The starting design is an 89-residue minibinder that sits against a DUF2249 domain-containing protein from Deinococci, mainly through its second and fourth helices.

Target sequence: MGSRFLDNRGLEPPDPMIRTLEALEGMAPGEVLVIHNDRVPVYLLPQLADAGAEYQVEELPDGSARVRITKGA

Starting binder: SDEDMEEIDRILAKLRELAKKRVDPESPEAIELLSKLFKYHMKVRKNKEQRERFQKKAEELMDEIERMKSEDEEEAKEFLDALREVTGR

The two are predicted to dock like this:
Amino acid sequence: MGSRFLDNRGLEPPDPMIRTLEALEGMAPGEVLVIHNDRVPVYLLPQLADAGAEYQVEELPDGSARVRITKGA
Amino acid sequence: SDEDMEEIDRILAKLRELAKKRVDPESPEAIELLSKLFKYHMKVRKNKEQRERFQKKAEELMDEIERMKSEDEEEAKEFLDALREVTGR
């Protein structure tokens, strides 16, 4: 199963969160989305959990973050 | 719906108290409330009237926090930045 990728860097709030949640809405169970944001999207993470998705956060040396999101059942 | 607006009011009231107490907007309590506020933002944004009501309520809180800034400018700015992130204002 392939991964989808969204580059959210440089976008104005709340667009990074909206784009991510809209993409997640259209995904099949088990599908993976990777996002790249200017910083860790701390207000998005509880919404991912509430939606039943799993996620892994990687903070990068430049201060940006990648979040790997797996669509739940 | 009017129930959604009532819940939004309750969330904003709790956020007002956190801002008064200078709670870190990235603390667990603040994250829960701000994330929930964003969830309601997404729910109501599809209806023009509800979106405008939401925006008015958010702007009123942000104006109130702005007025808190006399001695605590940086802390008020952090909370305003968090609100901007979830409301787009």

The binder's P25, I31, L34, S35, A82, E85 and V86 gather around the target's Y43. Further along helix 2, F38 rests against target M17, L21 and Q47, and M42 against target I18. All structures and binding effects here are computed, so however believable, they remain unmeasured predictions. Each round edits the template, the best binder so far.

## Round 1

What does L34Y+K39P+E85D+V86T do? It is predicted to weaken binding greatly, and the binder has no reliable placement. L34, E85 and V86 all touch the target's Y43 in the template, and E85 also pairs with target R39. Making that pocket more polar may hurt, as may a proline inside helix 2, but the causes cannot be separated.

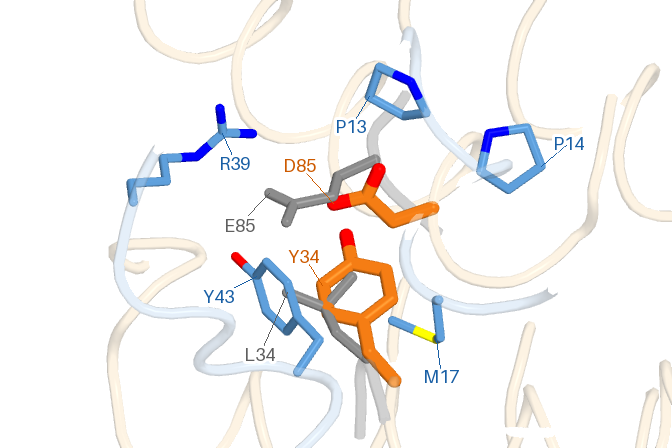
E85D and L34Y near target P13, R39 and Y43, with old side chains gray, new ones orange and target residues blue. Here and below, any dashes link polar atoms that lie close in one sampled model; a bond that most other predictions lack is treated as absent in the text.

## Round 2

How does F38K+A82L fare? The calculation strongly disfavors it and finds no dependable arrangement. Lysine puts a charge where F38 covers the target's nonpolar M17 and L21, a plausibly costly exchange. Leucine may also crowd target Y43, which the small A82 already reaches.

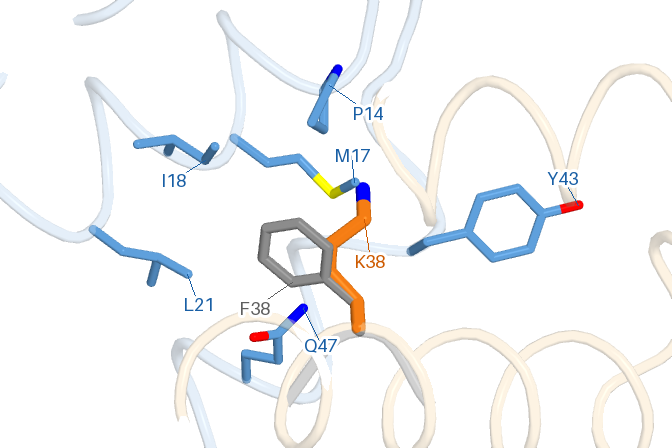
F38K near target M17, L21 and Q47, with the variant laid onto the template's pose.

## Round 3

What happens with S35T+F38Y? Affinity is expected to fall sharply, and the docking becomes uncertain. S35 hydrogen-bonds to the backbone of target Y43 and lies against target P46, where threonine's extra methyl may not fit. Tyrosine keeps the ring of F38 but brings a hydroxyl to a largely oily patch.

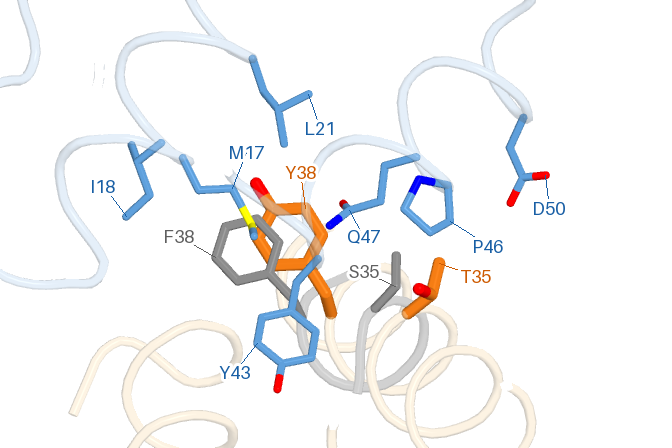
F38Y and S35T with target M17, L21, Y43 and P46.

## Round 4

Where does F38H+R45E+V86F+G88N lead? The predicted effect is strongly negative, with no clear binding mode. Histidine is smaller and more polar than F38, while phenylalanine is much bulkier than V86 beside the target's Y43. These seem likelier causes than the edits at R45 and G88, which only graze the target.

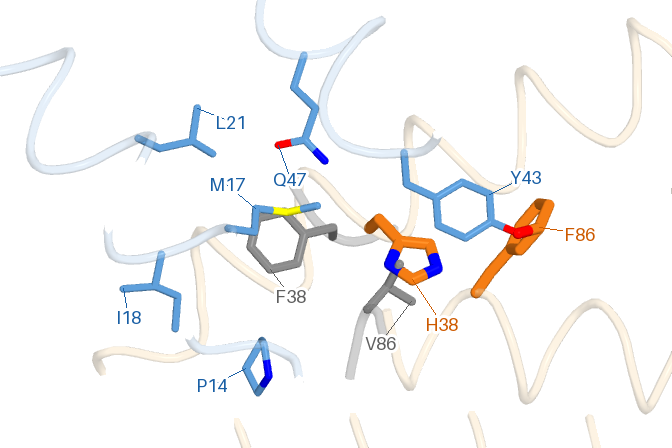
F38H and V86F among target M17, L21 and Y43.

## Round 5

What comes of S35A+F38Y+R45P+E85D? It is predicted to destabilize the complex severely, leaving its geometry unresolved. Alanine cannot make the S35 side-chain hydrogen bond, and aspartate has less reach than E85 toward target R39. The altered ring at 38 and a helix-disrupting proline at 45 could also contribute.

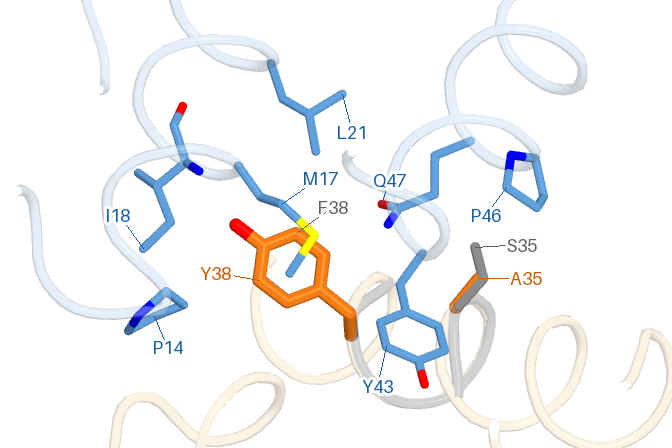
F38Y and S35A near target M17, L21, Y43 and P46, with the variant overlaid on the template's pose.

## Round 6

What does K39S+H41Y do? It is expected to enhance affinity, and becomes the template. H41 only brushes the target's P14, whereas Y41 settles against it, as aromatic rings often do with proline. Binder M42 gains contact with target L21, and R45 with target I18. S39, like the lysine before it, hardly meets the target, so tyrosine is the likelier contributor, though neither edit is tested alone.

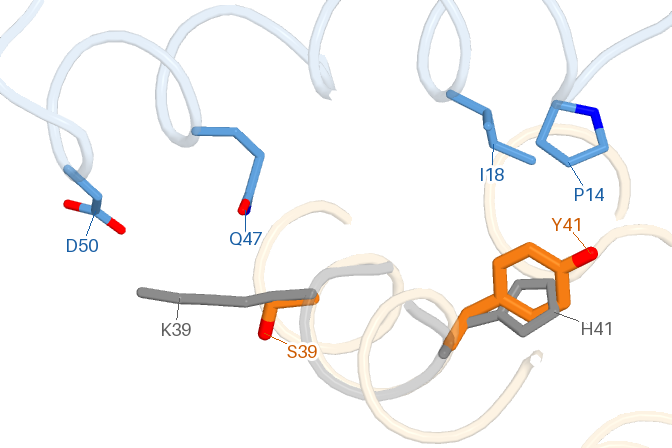
H41Y and K39S with target P14, I18, Q47 and D50.

## Round 7

How does I31E+K36R fare? Binding is predicted to weaken greatly. I31 touches the target's V42, Y43 and P46, while E31 keeps only the last two. Placing a carboxylate on this hydrophobic surface probably carries a cost in lost hydration. R36 also gives up the faint contact of K36 with target Q47.

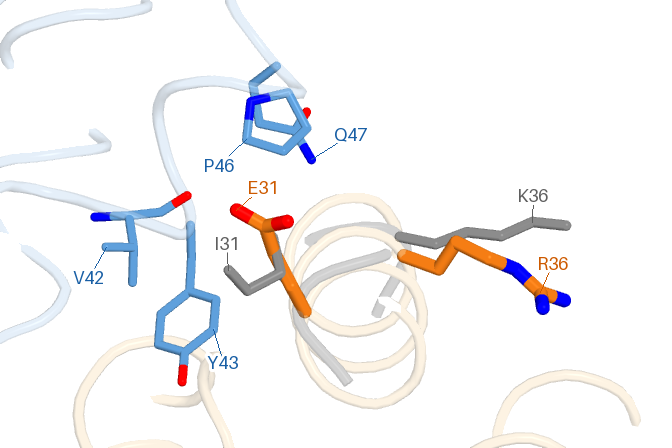
I31E and K36R beside target V42, Y43, P46 and Q47.

## Round 8

What happens with L34F+N47D+M62R+A76L? The calculation strongly favors it, and all four edits pass into the template. Only position 34 has steady target contact: phenylalanine, like leucine, meets the target's Y43, perhaps filling the space better with its broad ring.

Elsewhere, binder F38 reaches target I18, and R84 gains a salt bridge to target E12 and contact with P13, which binder E85 lets go. The other three edits might act through the binder's fold, so F34 cannot take sole credit.

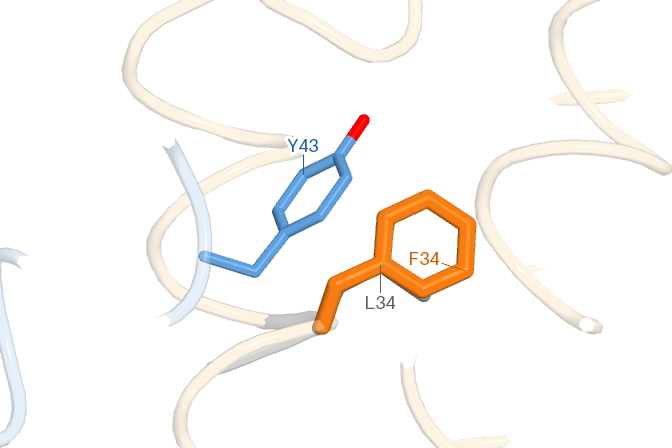
L34F next to target Y43.

## Round 9

Where does F38Y+R45Q+A82Y+E85D lead? Affinity is expected to drop steeply, and no trustworthy placement emerges. In the current template, R45 forms a salt bridge with target E22, which neutral glutamine cannot replace. Tyrosine may be too polar at 38 and too large at 82, and D85 shortens a side chain touching target Y43.

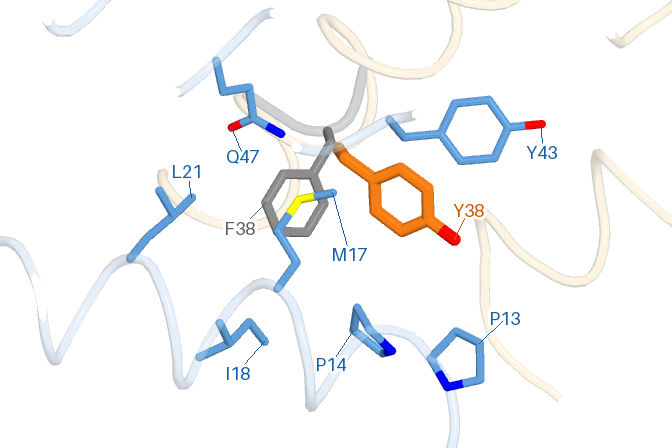
F38Y amid target M17, I18 and L21.

## Round 10

What comes of M5I+P25A+T87V+G88P? The predicted effect is negative and large. A25 keeps the backbone hydrogen bond to target Y43, P88 leans on target P14, V87 loses a faint contact, and position 5 stays clear of the interface. Binder F38 and S39 gain contacts with target Q47, and E85 with P13, but M42, R84 and V86 lose the target's L21, P13 and M17 respectively. This mixed exchange does not readily explain so large a decline.

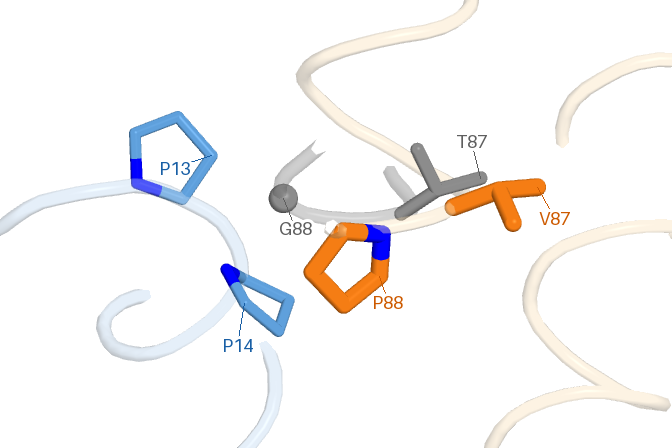
G88P and T87V near target P13 and P14.

## Round 11

What does I31L+K36L+Y41S+E85A do? It is heavily disfavored by the calculation, which cannot place the binder with confidence. Serine removes the Y41 ring that covers target P14 and I18. Alanine trims E85 beside target Y43, and leucine reshapes the I31 contact with target Y43 and P46. Lost surface contact is a reasonable guess at the cause.

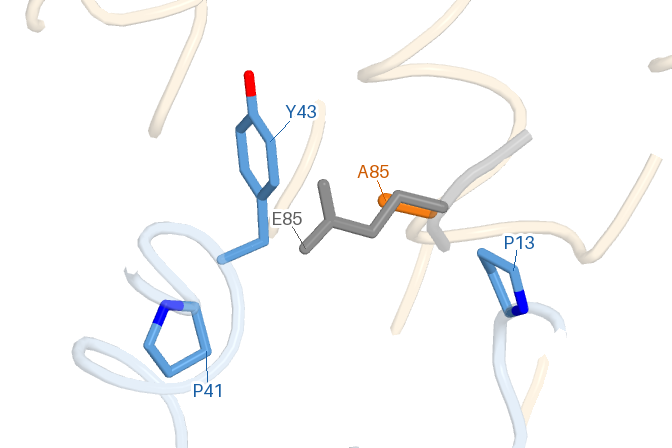
E85A with target P13, P41 and Y43.

## Round 12

How does E85L+V86I fare? It is predicted to weaken binding. L85 keeps the contact with target Y43 and adds P13, while I86 touches target M17 and Y43 just as valine does. The contacts do not explain the decline, but they show that extra hydrophobic contact need not improve the prediction.

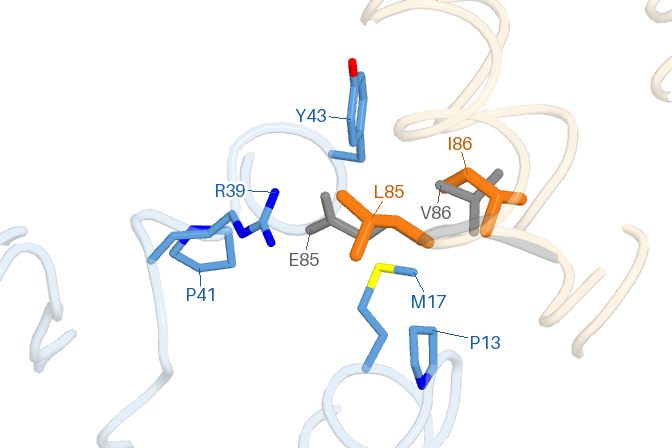
E85L and V86I against target P13, M17 and Y43.

## Round 13

What happens with E26D+S35A+Y41I+R45I? The complex is predicted to be far less stable, with no settled orientation. The template's S35 hydrogen-bonds to both Y43 and Q47 of the target, and alanine lacks its hydroxyl. The other edits remove the Y41 ring and the R45 charge, and shorten E26 beside target V42, so several losses may add up.

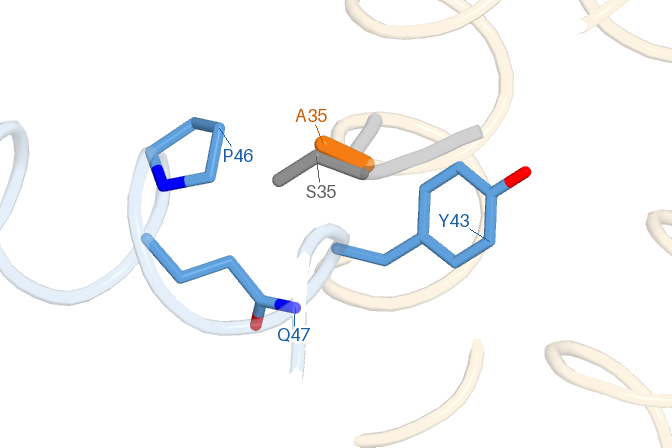
S35A beside target Y43, P46 and Q47.

## Round 14

Where does P25L+S35A+R45K+R84K lead? It is expected to reduce affinity substantially. A35 still touches target Y43 and P46 but loses the hydrogen bonds, and L25 loses its backbone bond to Y43. K45 keeps the salt bridge to target E22 without touching I18, while K84 has no lasting contact. Binder E26 and V86 also part from target V42 and M17. Keeping the charges is apparently not enough amid these losses.

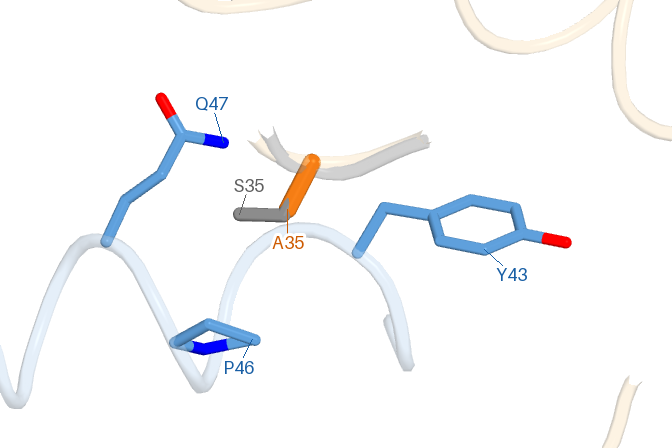
S35A with target Y43, P46 and Q47.

## Round 15

What comes of K36N+R84H? The predicted effect is about neutral, so the template stays. N36 grazes target Q47 as lysine does. H84 keeps the contact with target P13 but loses the salt bridge to E12, while binder E26 gains one with target R39. The E12 bridge may be dispensable, or the new pair may compensate.

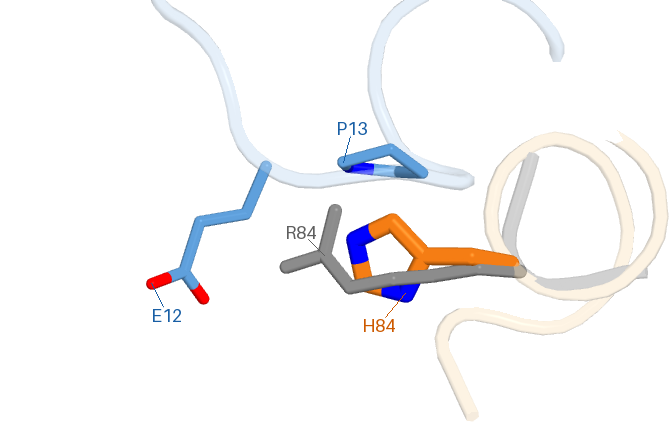
R84H near target E12 and P13.

## Round 16

What does Y41Q+A82T+E85D+T87S do? Much weaker binding is predicted. Q41 loses the ring's contacts with target P14 and I18, and S87 its light touch on P14. T82 stays on target Y43, while D85 trades Y43 for P13. Binder F38 shifts from target I18 and L21 toward Y43, and S35 loses a hydrogen bond to target Q47. The binder seems to slip off part of the hydrophobic patch.

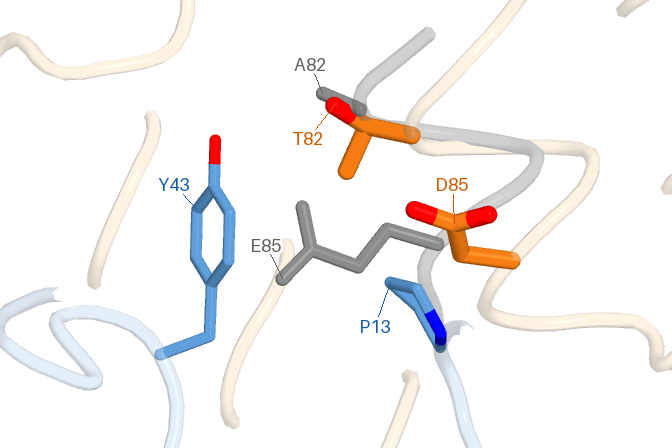
E85D and A82T near target P13 and Y43, with the old binder laid onto the new pose.

## Round 17

How does M42Q+R45Q+A82R+E85K fare? The calculation disfavors it by a wide margin and gives no convincing docking. Glutamine makes position 42 polar against the target's I18 and L21, and at 45 removes the charge paired with target E22. R82 and K85 put long cations beside target Y43, where crowding or repulsion from target R39 may add to the cost.

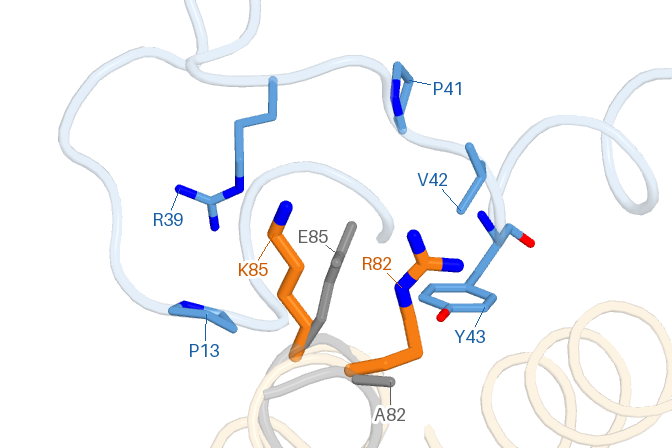
E85K and A82R near target R39 and Y43, with the variant overlaid on the template's pose.

## The final design

The best design overall comes from round 8 and carries L34F+K39S+H41Y+N47D+M62R+A76L. It has a confidently modelled interface and is predicted to bind far better than the start.

Final binder: SDEDMEEIDRILAKLRELAKKRVDPESPEAIELFSKLFSYYMKVRKDKEQRERFQKKAEELRDEIERMKSEDEEELKEFLDALREVTGR

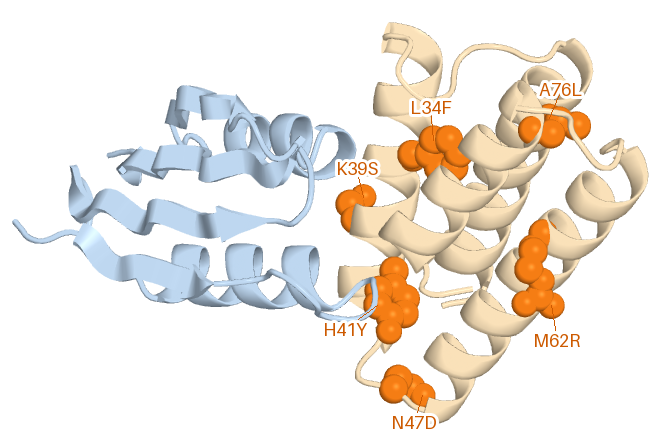
The final complex, with the target pale blue, the binder pale orange and side chains changed from the start as orange spheres.

## What the target wants

The predictions favor enclosing the target's Y43 with hydrophobic I31, F34 and V86, a small A82 and the long side chain of E85. The binder's P25 backbone and S35 add hydrogen bonds there, with S35 also reaching target Q47.

The target's P14, M17, I18 and L21 form a second patch, suited by phenylalanine at binder position 38, tyrosine at 41 and methionine at 42. At the edges, binder R45 pairs with target E22 and R84 with target E12, though the latter bridge looks negotiable.

The calculations argue against charged or more polar residues at 31, 38 and 42, losing the ring at 41 or the serine at 35, enlarging 82, and putting proline inside helix 2. Every round changes several residues together, so these preferences are inferences from combinations.